The starting design was a 63-residue helical minibinder that sat against a short helix and a neighbouring loop of the lipoprotein LppC from Fundidesulfovibrio. Every structure and binding outcome here came from prediction, with nothing measured.

Target sequence: MKGFARAAFLAALFLFLAGAEARASALSVSSPAFKDGERMPRQSGCEGGDRSPPLQVVGVPGEAKSLAILMTEQDSPRGQQPLWIAYNLAPTYISIAENQPRTRQLKGGGMQIALGNAKPGYTGPCPPAGVTRRYLIEVFALDSLLDLPENATKQDFLLAVEGHILVRGWITGRYKK

Starting design: MSAVEALERIARSPFLLAIFSSEEELEAFIDRKRAGAGADLERFERLARRLRREYRERRRAAA

Computed backbone of the complex, before any changes:
């Protein structure tokens, strides 16, 4: 029953890593388009064409094999709704350009999930008119590549990264329609 | 990853229950994975019952 021994070990290791959460957030994520906690540009939302914001990433370890991105809407009554999942990005792609194409595959490497029935890639903030919501953009430096279907869910992505995260960071934006 | 492996990983690392923003998300995930359980359906269902129970406990404790 090697699976049980590994499960117990991983649970113990997880508690140890939970105490080291500061190291897991050592990856620095910023954007030239908005400051952490501040308003995202209009072009990043549904009113301005769903253009993914540019991202800058500092602190990627040398052993990283890939970067991944998860953006979620934080204040939805339906829970944390995913709006963007990209993965298998080159670990050297630390200056991520604005307006990533809405495609399954990215030209410089990497893949994007088709969330719901949408095209693959970024879907911009679109809260109800007059309502401000928060959007968390997480970046993961991983020790492996991931194998995910085009229609993977947020949960499929999060399960795939589990155990492979070297460091993690994030930036939070706000958006009001 | 197989259906049983997915549930086993969540069971091994209780913080992974946080990937579900609601009980409805957990149920949809379980329902989607059930078709892939195959010969392991009995073990799959035991894990699913355990995860439901643990999720409800964590949500109650967080309230």
């Amino acid at each position: 029953m090697k699976g049980f021994a590994r499960a117990a070990f991983l649970a113990a290791l997880f508690l140890f890593l939970a105490g080291a959460e500061a190291r897991a957030s050592a990856l620095s994520v910023s954007s030239p388009a908005f400051k952490d906690g501040e308003r995202m540009p209009r072009q990043s939302g549904c009113e301005g064409g769903d253009r993914s914001p540019p991202l800058q990433v500092v602190g990627v370890p040398g052993e990283a094999k890939s970067l991944a991105i998860l953006m979620t809407e934080q204040d939805s009554p339906r829970g944390q709704q995913p709006l963007w999942i990209a993965y298998n990005l080159a670990p050297t792609y630390i200056s991520i350009a604005e307006n990533q194409p809405r495609t399954r595959q990215l030209k410089g490497g990497g893949m994007q999930i088709a969330l719901g029935n949408a095209k693959p890639g970024y879907t911009g903030p679109c809260p109800p008119a007059g309502v401000t919501r928060r959007y968390l953009i997480e970046v993961f430096a991983l020790d492996s590549l991931l194998d995910l279907p085009e229609n993977a869910t947020k949960q499929d992505f999060l399960l795939a990264v589990e155990g492979h995260i070297l460091v993690r960071g994030w930036i939070t934006g706000r958006y009001k329609k | 990853m197989s259906a049983v492996e997915a549930l086993e990983r969540i069971a091994r690392s209780p913080f992974l229950l946080a990937i579900f923003s609601s009980e409805e998300e957990l149920e949809a995930f379980i329902d989607r994975k059930r078709a892939g359980a195959g010969a392991d359906l009995e073990r799959f269902e035991r894990l699913a019952r355990r995860l439901r129970r643990e999720y409800r406990e964590r949500r109650r404790a967080a309230a």

The binder's Ile10, Ile19, Phe20 and Phe29 together covered Gln155, Leu158 and Leu159 on the target helix. Around them, binder Arg9 formed a salt bridge with target Glu162, binder Glu25 with target Lys154, and binder Arg32 and Lys33 with target Asp156. The binder's Ser21 reached the target loop at Gly79 and Gln80.

The first variant, I19M, replaced an isoleucine in the binder's second helix that lay against target Gln155, Leu158 and Leu159. Predicted affinity hardly moved, and the substitution was not kept. The binder shifted, and the methionine lost both the Leu159 contact and a backbone hydrogen bond to Gln155. Binder Leu16 picked up target Leu159, which may have compensated.

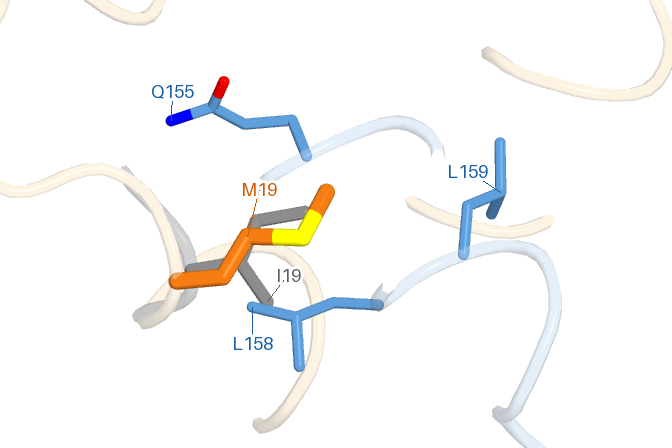
I19M beside target Gln155, Leu158 and Leu159, with the old binder laid onto the new pose, the old side chain gray, the new one orange and target residues blue. Each close-up shows one of several predicted models, with close polar atoms joined by dashes; the text counts only contacts that most of the models share.

F20W enlarged a binder loop residue that rested on target Gln155. It was predicted to destabilize the complex. The binder could no longer be placed reliably, so its new contacts were unknown, but the larger indole ring may not have fitted.

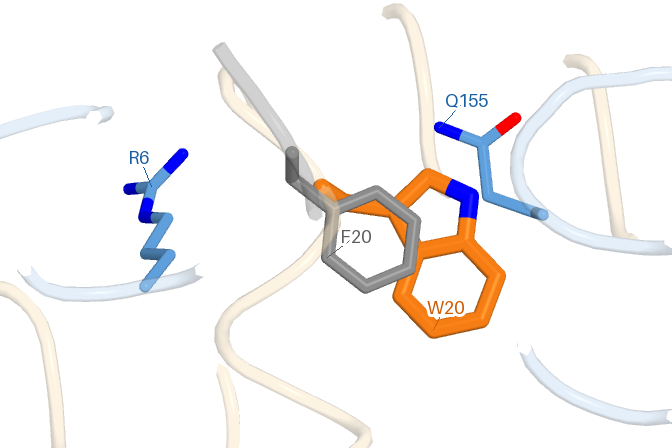
F20W with target Arg6 and Gln155.

R9E+F29R altered the binder's first and third helices. Arg9 had paired with target Glu162 and hydrogen-bonded to the target backbone, while Phe29 had covered target Gln155 and Leu159. This variant was expected to reduce affinity, and it gave no trustworthy pose. Repulsion from Glu162 and a charge placed against a leucine were both plausible causes.

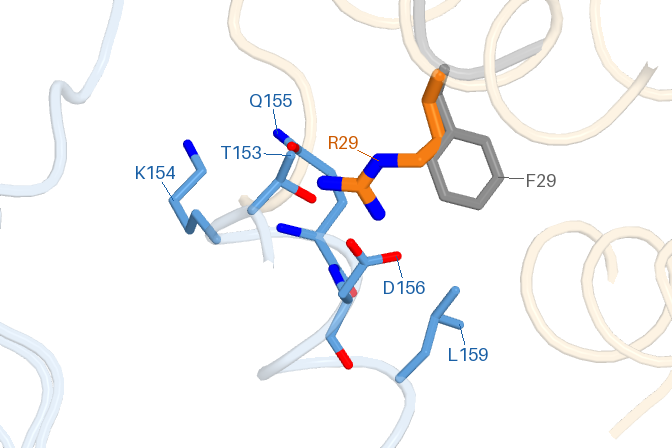
F29R, laid onto the earlier design's pose, with target Thr153, Lys154, Gln155, Asp156 and Leu159.

F15R replaced a phenylalanine in the second helix that had no consistent contact with the target. It was predicted to stabilize the complex and became the best design so far. The arginine formed a salt bridge with target Glu162, suggesting that a long, positive side chain could use a charge at the rim that phenylalanine could not.

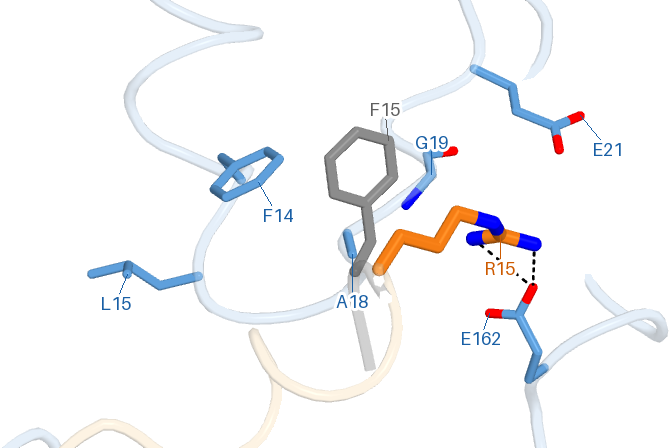
F15R with target Glu162, Glu21, Phe14 and Leu15.

On that background, I19F put an aromatic ring where the isoleucine met target Gln155, Leu158 and Leu159. Expected affinity stayed about level, so isoleucine remained. In a shifted pose, the ring reached target Leu70, Thr72, Gln80, Pro82, Lys154 and Leu158. Binder Arg9 lost its hydrogen bonds to the target backbone, however, which may have cancelled the benefit of broader packing.

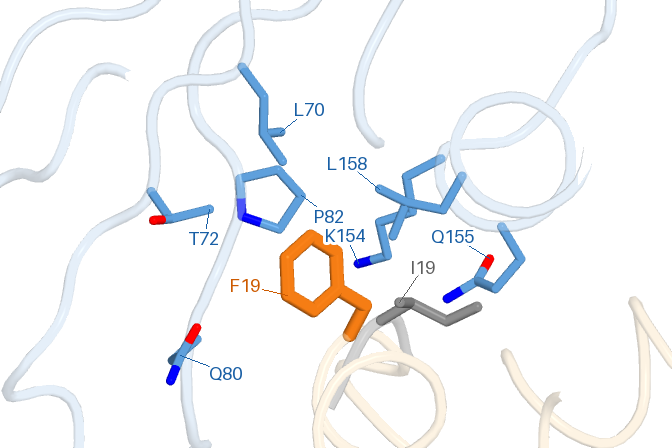
I19F with target Leu70, Thr72, Gln80, Pro82, Lys154 and Leu158, the old binder laid onto the new pose.

A11L+R59E changed residues in the first and fourth helices, neither in steady contact with the target. The pair was expected to enhance affinity greatly, and both were carried forward. Neither new side chain engaged the target, but hydrogen bonds appeared from binder Ser21 to target Lys154 and from binder Ser22 to the backbone of target Arg78. The effect was presumably indirect, and could not be assigned to either substitution.

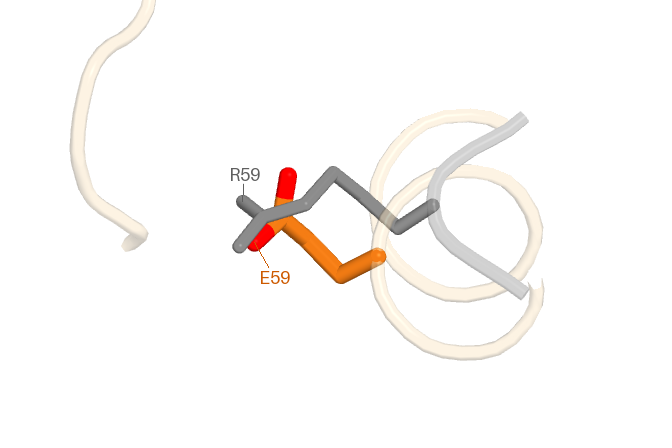
R59E, with no target residue near enough to draw.

I10V+I19V shortened two binder isoleucines that both touched target Leu159, with Ile19 also meeting target Gln155 and Leu158. Together they were predicted to destabilize the complex severely, and no dependable pose emerged. Valine is only one carbon smaller, but trimming both side chains may have loosened the hydrophobic centre of the interface.

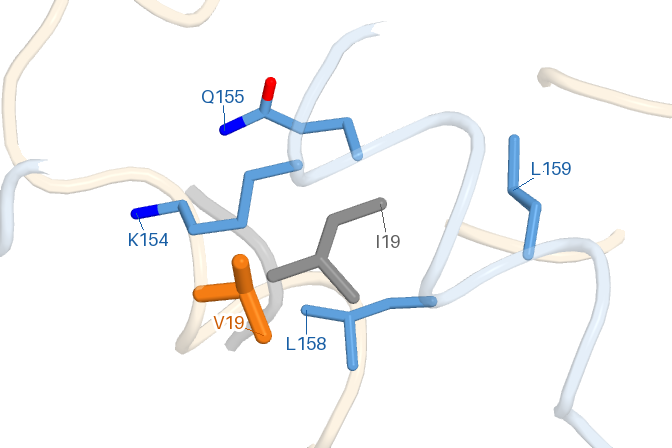
I19V with target Lys154, Gln155, Leu158 and Leu159.

G36E replaced a third-helix glycine that made no lasting target contact. The predicted stability of the complex was essentially unchanged, and the variant was set aside. The glutamate found no partner either, consistent with a position outside the interface.

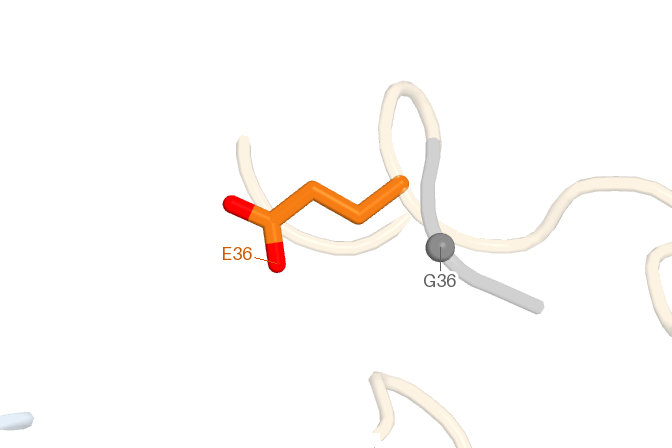
G36E, with no target residue close enough to show.

R15Y+A62I changed the second and fourth helices. In the model of the best design so far, neither Arg15 nor Ala62 held a steady target contact. A large reduction in affinity was expected. The tyrosine lay against target Gln80 and Leu158 and hydrogen-bonded to the Gln80 backbone, while the isoleucine grazed target Arg78. The binder shifted and its Arg9 lost its hydrogen bonds to the target backbone, though I19F had tolerated that loss, so the contacts did not fully explain the result.

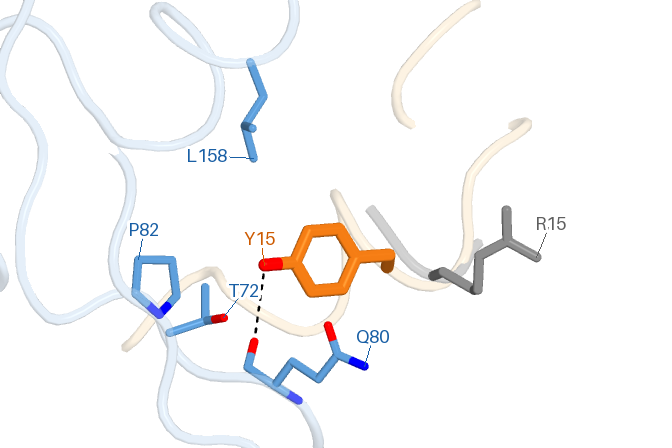
R15Y with target Thr72, Gln80, Pro82 and Leu158, the old binder laid onto the new pose.

E25Q neutralized the third-helix glutamate that paired with target Lys154 and hydrogen-bonded to target Gln155. This was predicted to destabilize the complex. In a shifted pose, the glutamine hydrogen-bonded to both residues and to the backbone of target Gln80, but these neutral bonds apparently could not replace the salt bridge.

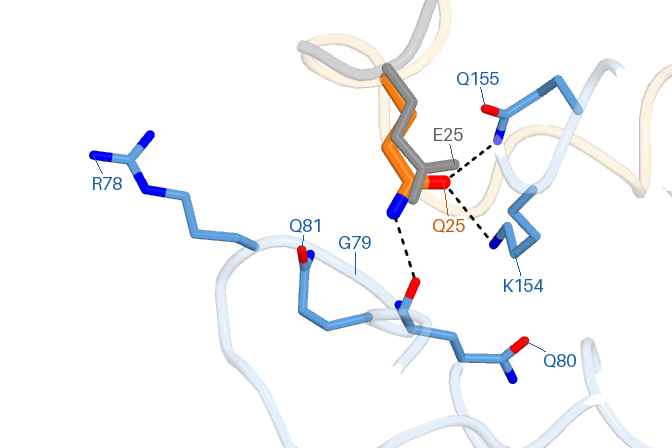
E25Q with target Gln80, Lys154 and Gln155.

A6I+R53A replaced two residues without regular target contacts, in the first and fourth helices. The variant was expected to enhance affinity and became the best design so far. Binder Ile6 brushed target Leu159, and binder Arg9 now leaned on that leucine too, while giving up a hydrogen bond to the backbone of target Glu162. Extra cover for Leu159 may have helped, although an indirect contribution from R53A could not be excluded.

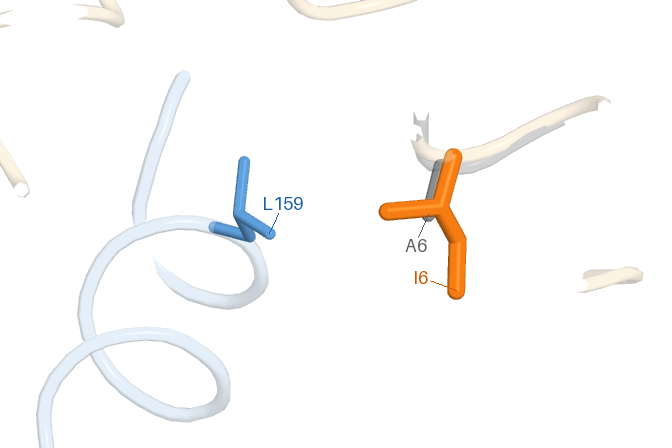
A6I with target Leu159.

I6A+S22D reverted the isoleucine beside target Leu159 and replaced the loop serine that hydrogen-bonded to the backbone of target Arg78. The prediction was a strongly destabilized complex. The new residues only skimmed those partners, and the serine's hydrogen bond was gone. Binder Arg9 also stopped packing against target Leu159, as did binder Ser21 against target Gln80. Either substitution could have been responsible, and placing an acid near an arginine had not produced a salt bridge.

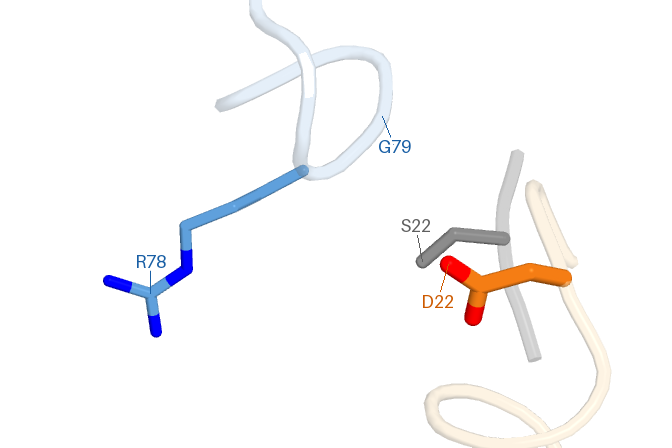
S22D with target Arg78 and Gly79.

R15N+I19Y exchanged the arginine then paired with target Glu162 and the isoleucine over target Gln155, Leu158 and Leu159. It was expected to reduce affinity sharply. The tyrosine kept the isoleucine's contacts and added a hydrogen bond to Glu162, while the asparagine met target Phe16. The salt bridge was lost, the pose shifted, and binder Phe29 came off target Leu159, which together probably outweighed the new bond.

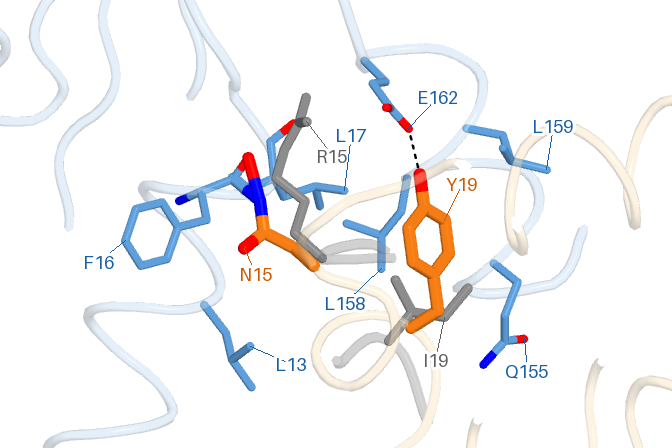
R15N+I19Y with target Phe16, Gln155, Leu158, Leu159 and Glu162, the old binder laid onto the new pose.

F29W enlarged the third-helix ring that spanned target Gln155 and Leu159. This single substitution was predicted to destabilize the complex greatly. Tryptophan kept the Gln155 contact but lost Leu159, suggesting that the site depended on phenylalanine's size and shape more than on aromatic character alone.

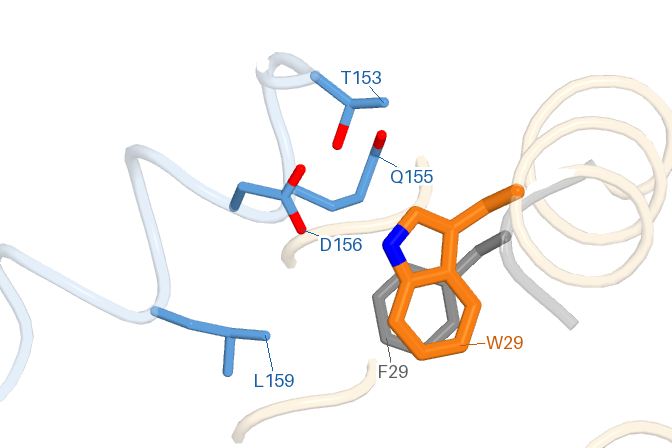
F29W with target Thr153, Gln155, Asp156 and Leu159.

E24D shortened a third-helix glutamate that formed a salt bridge with target Arg78. No appreciable change in affinity was predicted, and glutamate was retained. The aspartate made no persistent contact, so this peripheral bridge probably contributed little.

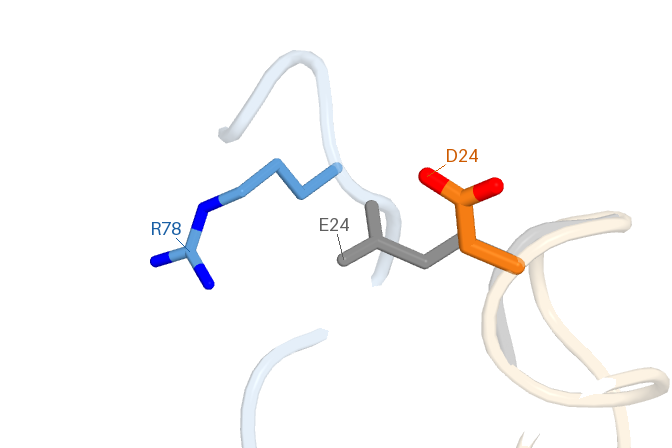
E24D with target Arg78.

I10Y+L16R replaced binder Ile10, which touched target Leu159, and binder Leu16, which lay along target Glu162. Affinity was expected to fall steeply. Without a reliable pose, there was no evidence that the arginine paired with Glu162. The tyrosine may have crowded Leu159, or losing the binder's leucine may have disturbed local packing.

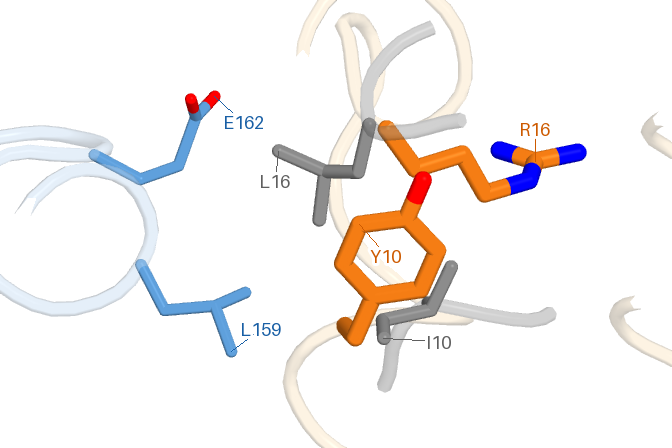
I10Y+L16R with target Leu159 and Glu162.

The best design overall carried A6I+A11L+F15R+R53A+R59E. Its interface was modelled with confidence, and its predicted complex was far more stable than that of the starting design.

Final design: MSAVEILERILRSPRLLAIFSSEEELEAFIDRKRAGAGADLERFERLARRLRAEYRERERAAA

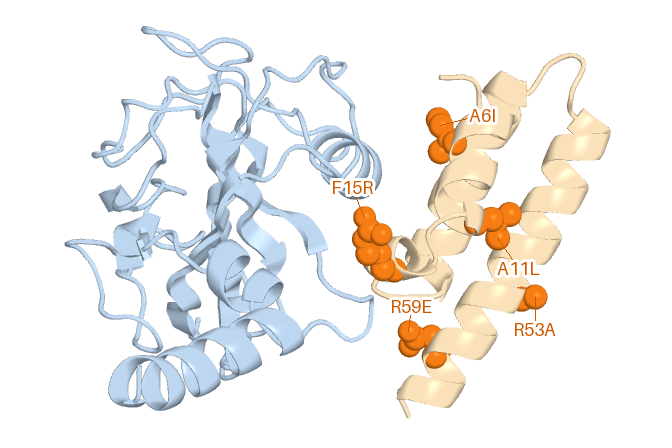
The final complex, with the target pale blue, the binder pale orange and side chains that differ from the start shown as orange spheres.

The predictions favored a closely fitted hydrophobic centre over target Gln155, Leu158 and Leu159, built from isoleucines at binder positions 10 and 19 and phenylalanines at 20 and 29. Position 19 also accepted methionine or phenylalanine, without gain. At the rim they favored arginine at binder position 15 for target Glu162 and glutamate at 25 for target Lys154, whereas the bridge from position 24 seemed dispensable. Support for binder Ile6, Arg9, Leu16 and Ser22, and for Leu11, Ala53 and Glu59 outside the contact surface, came only from paired substitutions. The predictions argued against tryptophan at 20 or 29, neutralizing position 25 and shortening both central isoleucines, and, less directly, against putting charges into the hydrophobic contacts.